Researcher: The surface this nanobody covers is a patch of helices and adjoining loops, running out to the C-terminal tail of a bacterial F420-non-reducing hydrogenase iron-sulfur subunit D domain-containing protein.

The target is: MKFNTVPKLTLFHCLNSFEEPSSPIDGCEVKTVRMACSSMTKDVHLLRAFEAGADAVLVLVCPGKSCRHAEGSLRASKRVDYVKTILDSIGMDGRRLNIFNTTAKDKGAITKIIQNTLLDLQTLGPNPALNHLN

The starting nanobody is: QVQLVESGGGLVQAGDSLRLSCAASGLTISKSIVGWFRQAPGREREFVASIFGGTGRTYGTDSVKGRFAISRDNAKNTMYLQMNSLKPEDTAVYYCAAVDFLEGDSIKLYWGQGTQVTVSS

A model of the two together, with the target as the first chain:
């Protein structure tokens, strides 16, 4: 399956992990979901993004943020790992969902994360739910 | 407690049709992601088809497109897989699966016990 338009990415982030650019990002459409703490992104939020048509979902967690002391990032990673297994079980492939520790100041790292995601999507193709079976 | 009960499997000949049913209790299929998987002997379980409860979007693996259709009856809380033009390679145990959305924005995956479909040449 090939893309009819550019890939759609949904980014869950906080103020410290990502800063929205003033201009569009080349090669993709980015929807951002700003949260007080992106390590609190829940399973439902991630699955709803795919139901809405996201080709890939990124969770960007700042290293200095903690929802409950130092373990917030670890709990978020465990939730993402679980949702990856769900994505495999519903025919979407868990590689569409990833989590990273980022700071908004390091735009090079964020650019590389997005570029690597777009590379993965060349193999994965568009969200399969956009091409109905019936 | 959540239960998924498959029915409708059986022995048929190549070219025949079957309709599988998955009756759900303990969750509401119109608010769930529900789907079908199959496992042939000696092979890994593979995805067949799913339907999103919210949007009603359906999708499935390429090997079944044009032959299988997935649907639901919300009043009966039941999902169906219509299998047409069956081939011997469709022989497998077919499992119903559901992703339920729980309190606190968490999710849980449930599996049925499976129903055997055997397609003879």
């Amino acid at each position: 399956m090939k893309f009819n338009t550019v890939p759609k990415l949904t980014l869950f982030h906080c103020l410290n992990s990502f800063e929205e650019p003033s201009s569009p990002i080349d090669g993709c459409e980015v929807k951002t979901v700003r949260m007080a703490c992106s390590s609190m992104t829940k399973d439902v939020h991630l699955l709803r993004a795919f139901e809405a048509g996201a080709d890939a979902v990124l969770v960007l967690v700042c290293p200095g943020k903690s929802c409950r002391h130092a373990e917030g990032s670890l709990r978020a990673s465990k939730r993402v790992d679980y949702v990856k297994t769900i994505l495999d079980s519903i025919g979407m492939d868990g590689r569409r969902l990833n989590i990273f520790n980022t700071t908004a100041k390091d735009k090079g790292a964020i650019t590389k994360i997005i570029q690597n995601t777009l590379l993965d999507l060349q193999t994965l193709g568009p969200n399969p739910a956009l091409n109905h079976l019936n | 407690q959540v239960q998924l009960v498959e029915s409708g499997g059986g022995l048929v000949q190549a070219g025949d049709s079957l309709r599988l049913s998955c009756a759900a209790s303990g969750l509401t299929i119109s608010k769930s992601i529900v789907g079908w998987f199959r496992q042939a002997p000696g092979r890994e379980r593979e995805f067949v088809a799913s339907i999103f409860g919210g949007t009603g979007r359906t999708y499935g693996t390429d090997s079944v497109k044009g032959r299988f259709a997935i649907s639901r009856d919300n009043a009966k809380n039941t999902m169906y897989l219509q299998m047409n033009s069956l081939k011997p390679e469709d022989t497998a145990v077919y499992y119903c699966a559901a992703v339920d959305f729980l309190e606190g924005d968490s999710i849980k995956l449930y599996w049925g016990q499976g129903t055997q479909v055997t397609v003879s040449s």

Modeller: The structures, and every verdict on binding, are computed rather than measured. Numbering is sequential along each chain, with no antibody scheme. Each variant is built on and compared with the template, the best design so far.

Researcher: Where does phenylalanine 52 to isoleucine, in CDR2, stand against the template?

Modeller: Level in predicted binding. Isoleucine keeps the ring's contact with target Glu51 but loses Ala129. Binder Thr55 lets go of Glu51, while binder Ile33 and Ile107 gain packing, perhaps compensating.

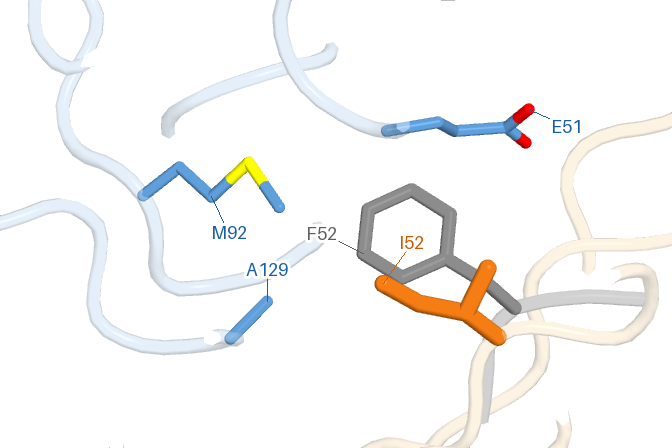
Phenylalanine 52 to isoleucine near target Glu51 and Ala129, with the old side chain gray, the new orange and the target blue. In every panel, a dashed line is a polar contact in that particular model; the description keeps to bonds found in a majority of the models.

Researcher: Is arginine 57 to glycine, also in CDR2, beneficial, detrimental or neutral?

Modeller: Detrimental, by prediction. Arginine rests against target His132 and hydrogen-bonds to the Glu51 backbone, whereas glycine only grazes Ala129. Binder Thr55 also loses its bonds to Glu51.

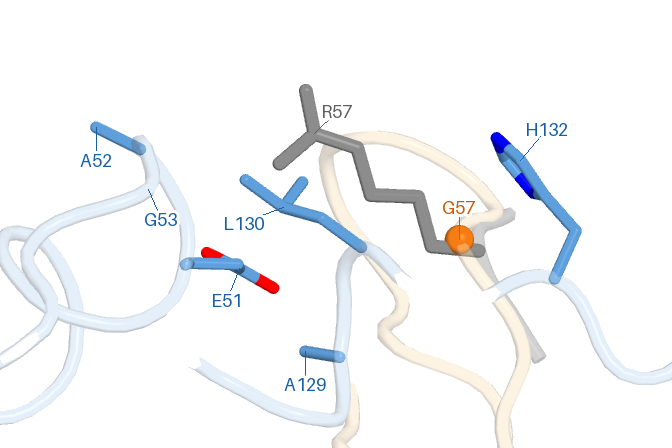
Arginine 57 to glycine near target Glu51, Ala129 and His132.

Researcher: Suppose CDR3 carries isoleucine 107 to arginine. What kind of binder results?

Modeller: A poorer one, as modelled. Arginine forms a salt bridge with target Asp43 but gives up packing against Leu47, Tyr82 and Ile86, and binder Asp105 loses its contacts. The charge pair apparently cannot repay that.

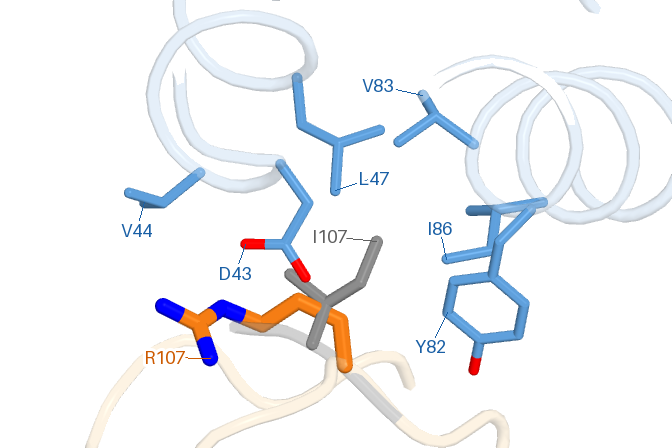
Isoleucine 107 to arginine near target Asp43, Leu47 and Tyr82.

Researcher: Which binds more tightly, the serine 106 to glycine variant or the template?

Modeller: Neither; the predictions look equivalent. This CDR3 serine only brushes target Asp43 and Val44, and glycine makes no lasting contact. Binder Asp105 trades its hold on target Val44 for a salt bridge with Lys42.

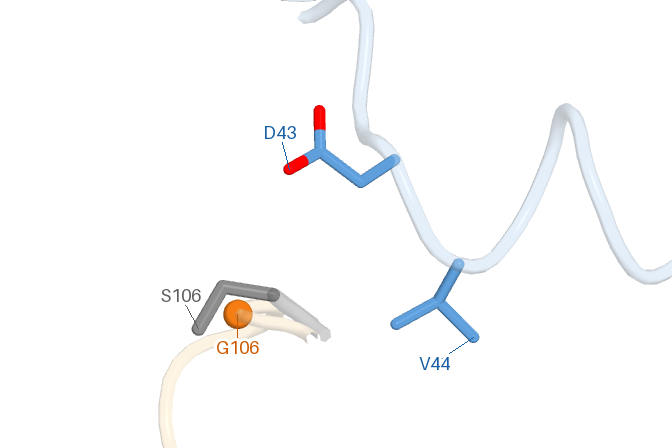
Serine 106 to glycine near target Asp43 and Val44.

Researcher: Say we change aspartate 105 to glycine. Gain, loss or no real change?

Modeller: A predicted gain, making this the template. Aspartate's packing against target Lys42 and Val44 goes, but the backbone now hydrogen-bonds to both Asp43 and Val44, instead of Val44 alone. Glycine's flexibility probably lets CDR3 settle there.

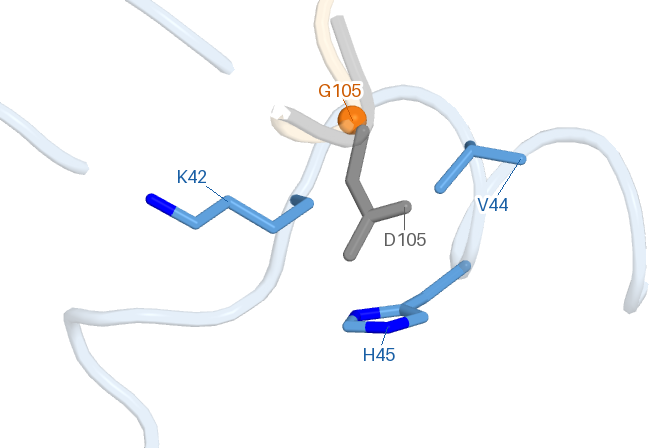
Aspartate 105 to glycine near target Lys42 and Val44.

Researcher: Where does isoleucine 107 to lysine stand?

Modeller: Far behind in predicted binding. Like arginine, lysine pairs with target Asp43 and abandons Leu47 and Ile86. Both backbone bonds from binder Gly105 disappear, suggesting that a long side chain unseats the loop.

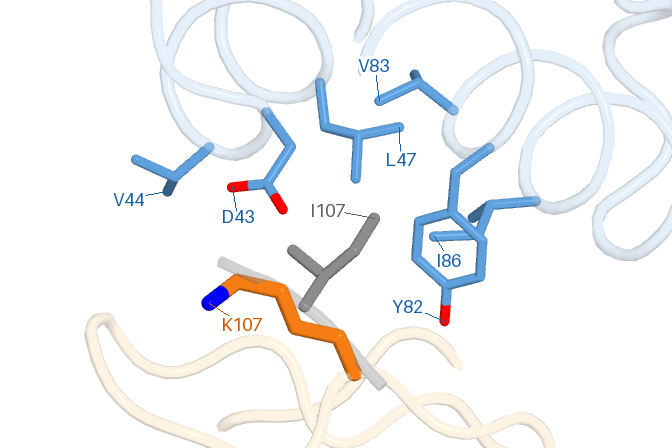
Isoleucine 107 to lysine near target Asp43, Leu47 and Ile86.

Researcher: How would you label phenylalanine 52 to aspartate together with phenylalanine 101 to valine?

Modeller: Strongly detrimental, by prediction. In the template, Phe52 covers target Glu51, Ile90 and Ala129, while Phe101, in CDR3, covers Val44 and Leu47. The variant cannot be placed reliably. Lost aromatic packing and an acid beside Glu51 are plausible causes, but neither replacement is isolated.

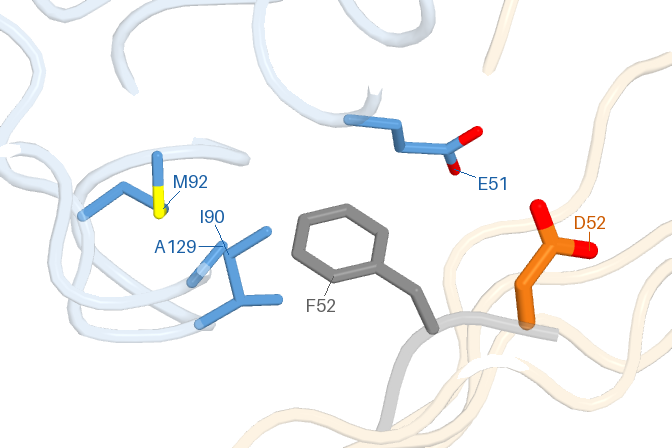
Phenylalanine 52 to aspartate near target Glu51, Ile90 and Ala129.

Researcher: Suppose the present template carries arginine 57 to glycine. What kind of binder results?

Modeller: Again a poorer one, as modelled. Packing against target His132 dwindles to a glancing touch, and binder Thr55 releases target Glu51.

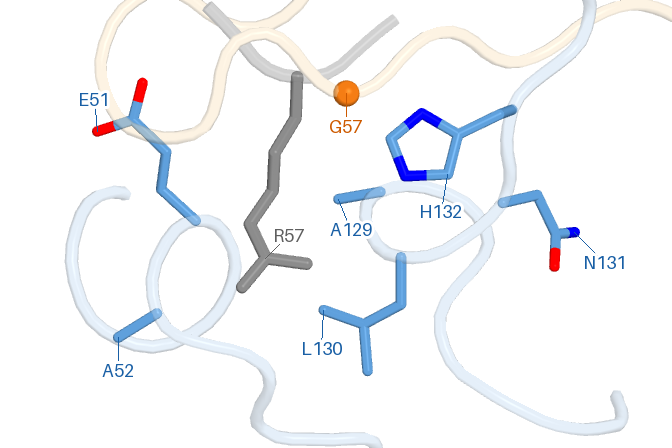
Arginine 57 to glycine near target Ala129, Asn131 and His132.

Researcher: Which binds more tightly, the isoleucine 107 to phenylalanine variant or the template?

Modeller: The template, by a wide predicted margin. No dependable binding arrangement emerges, so contacts cannot explain it. The ring may be too bulky for isoleucine's place among target Asp43, Leu47, Tyr82 and Ile86.

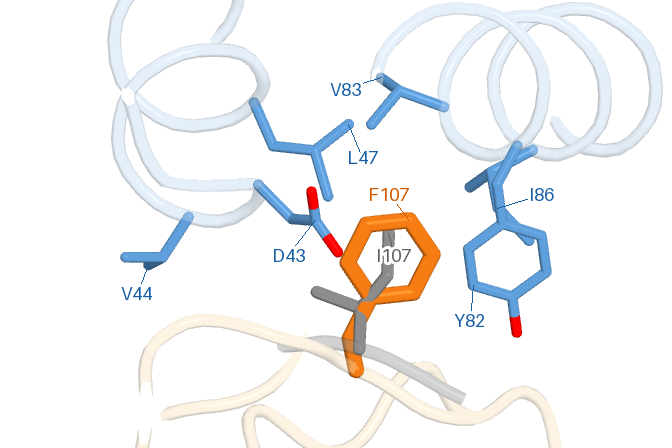
Isoleucine 107 to phenylalanine near target Leu47, Tyr82 and Ile86.

Researcher: Say we change tyrosine 59 to glutamine, in CDR2. Gain, loss or no real change?

Modeller: A predicted loss. Glutamine keeps the hydrogen bond to the target's Ile90 backbone but sheds the ring's packing on Ile90, Gly91, Met92, Pro128 and Ala129. This nonpolar patch seems to need a broad side chain.

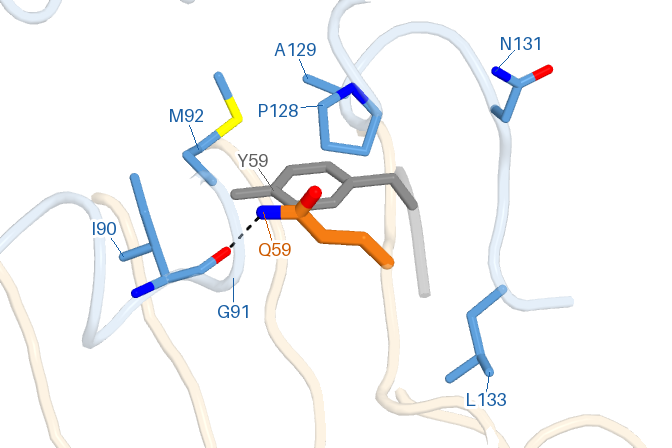
Tyrosine 59 to glutamine near target Ile90, Met92 and Pro128.

Researcher: Where does isoleucine 107 to threonine stand?

Modeller: Ahead in predicted binding, so it becomes the template. Threonine keeps the backbone bonds to target Asp43 and Tyr82 and adds a side-chain hydrogen bond to Asp43. Packing on Leu47, Tyr82 and Ile86 goes, so a compact, branched shape probably matters more here than hydrophobicity.

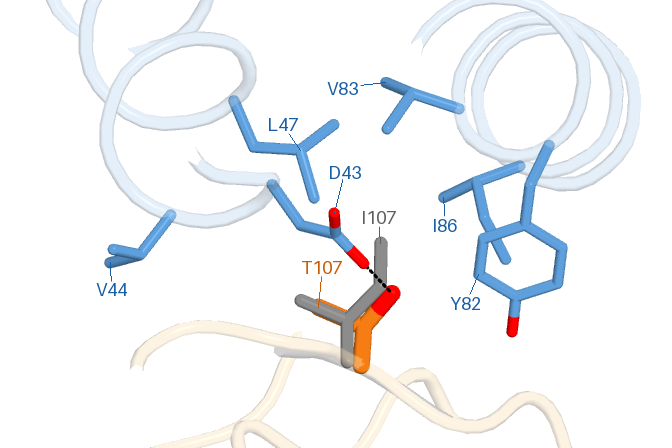
Isoleucine 107 to threonine near target Asp43 and Tyr82.

Researcher: How would you label glycine 54 to arginine together with tyrosine 59 to tryptophan?

Modeller: Beneficial, by prediction, and both CDR2 replacements join the template. Where glycine offers target Glu51 a backbone bond, arginine makes a salt bridge and packs against it and Arg48, despite the latter's like charge. Tryptophan keeps tyrosine's contacts. Binder Ser50 and Thr58 gain hydrogen bonds while Thr55 loses its own. This variant alone cannot divide the credit.

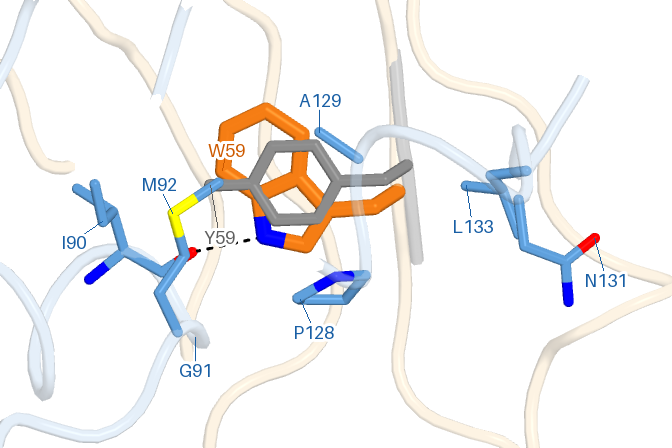
Tyrosine 59 to tryptophan near target Ile90, Met92 and Pro128.

Researcher: Suppose we combine arginine 57 to tyrosine with phenylalanine 101 to alanine. What kind of binder results?

Modeller: A much poorer one, as modelled. Tyrosine still lies against target Ala129 and His132 and reaches Leu130, but lacks the His132 hydrogen bond. Alanine forfeits the packing on target Val44, Leu47 and Arg48, and binder Gly105 loses its backbone bonds. Either replacement could contribute.

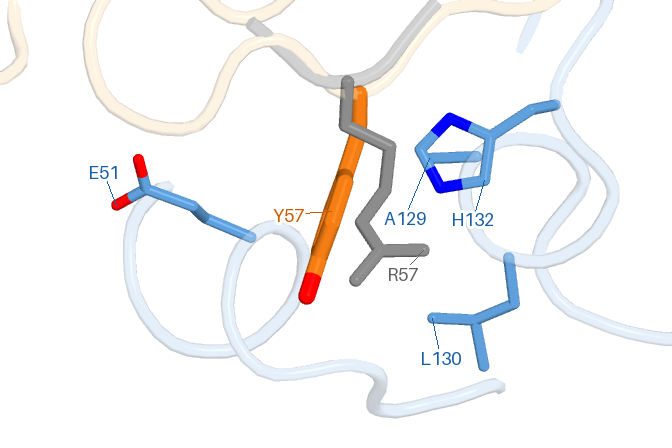
Arginine 57 to tyrosine near target Ala129, Leu130 and His132.

Researcher: Which binds more tightly, the lysine 108 to tyrosine variant or the template?

Modeller: Neither, by prediction. Both residues merely skim target Tyr82, so this CDR3 side chain probably contributes little.

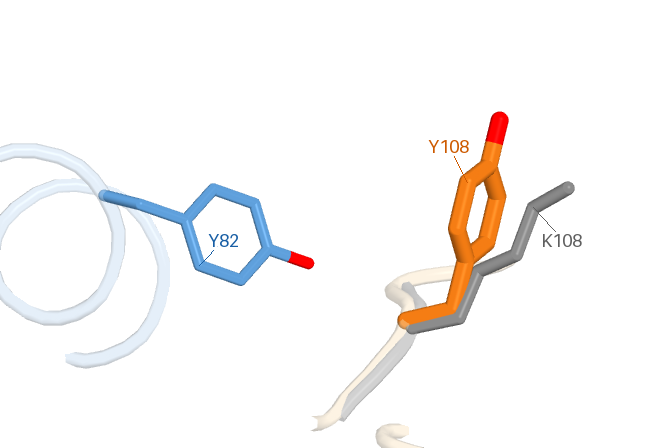
Lysine 108 to tyrosine near target Tyr82.

Researcher: Say we revert tryptophan 59 to tyrosine. Gain, loss or no real change?

Modeller: No real change is predicted, and tryptophan stays. Both rings cover the same patch and bond to the target's Ile90 backbone. That points to binder Arg54 as the main source of the paired gain.

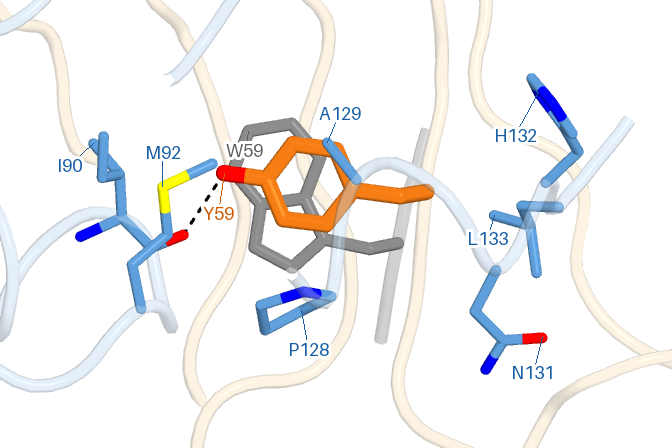
Tryptophan 59 to tyrosine near target Ile90, Met92 and Pro128.

Researcher: Where does arginine 57 to threonine stand?

Modeller: Level in predicted binding, so arginine stays. Threonine loses the hydrogen bond to target His132 yet still nestles against it and Ala129. Given the glycine results, packing seems more important here than charge.

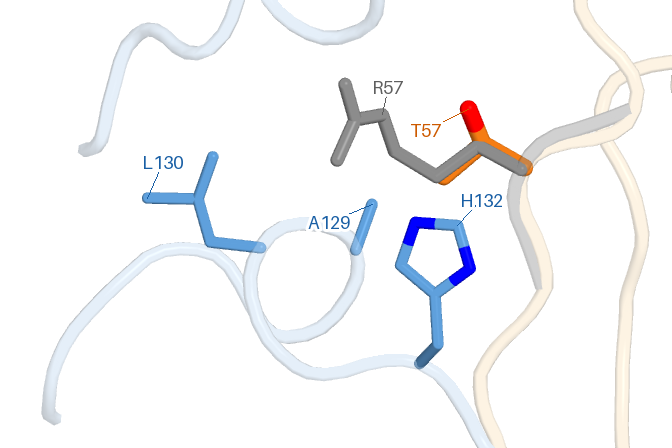
Arginine 57 to threonine near target Ala129 and His132.

Researcher: How would you label arginine 54 to tryptophan together with serine 106 to proline?

Modeller: Strongly detrimental, by prediction. Tryptophan keeps contact with target Arg48 and Glu51 but cannot form the salt bridge. Proline, like serine, hardly meets target Asp43, but may distort the loop, since binder Gly105 loses both backbone bonds. Their effects cannot be separated.

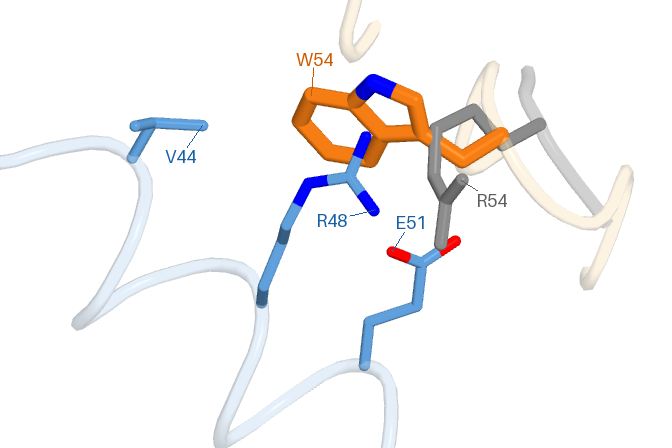
Arginine 54 to tryptophan near target Arg48 and Glu51.

Researcher: Suppose CDR3 carries phenylalanine 101 to tyrosine. What kind of binder results?

Modeller: A poorer one, as modelled. The ring still covers target Val44, Leu47 and Arg48 and adds a hydrogen bond to Glu51, but binder Gly105 again loses its backbone bonds. Accommodating the hydroxyl may shift the loop.

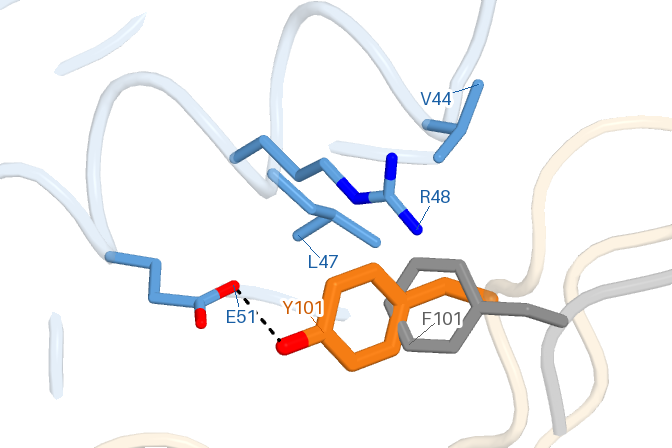
Phenylalanine 101 to tyrosine near target Val44, Leu47 and Glu51.

Researcher: Which design is best overall?

Modeller: The one combining glycine 54 to arginine, tyrosine 59 to tryptophan, aspartate 105 to glycine and isoleucine 107 to threonine. It is predicted to bind far better than the start, with a confidently modelled interface.

Its sequence is: QVQLVESGGGLVQAGDSLRLSCAASGLTISKSIVGWFRQAPGREREFVASIFGRTGRTWGTDSVKGRFAISRDNAKNTMYLQMNSLKPEDTAVYYCAAVDFLEGGSTKLYWGQGTQVTVSS

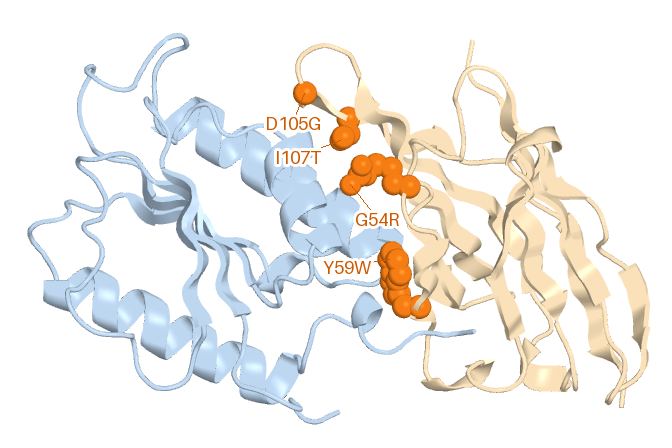
The final complex, with the target pale blue, the binder pale orange and the replaced side chains as orange spheres.

Researcher: What does this target want from a binder?

Modeller: In CDR3, the predictions favor phenylalanine at 101 over target Val44 and Leu47, glycine at 105 against the backbone of Asp43 and Val44, and compact threonine at 107 bonding to Asp43. In CDR2, they favor arginine at 54 for target Glu51, a side chain at 57 that reaches His132, and tyrosine or tryptophan at 59 over Ile90, Met92 and Pro128. Position 52 accepts phenylalanine or isoleucine. Binder Thr58 holds the target's tail, and framework Phe37 and Phe47 meet target Ser89 and Ile90, though no variant tests them.

The predictions disfavor long or bulky residues at 107, glycine at 57, glutamine at 59 and tyrosine at 101. They also suggest that a new salt bridge or hydrogen bond is a poor trade when it costs Gly105 its backbone pairing with the target.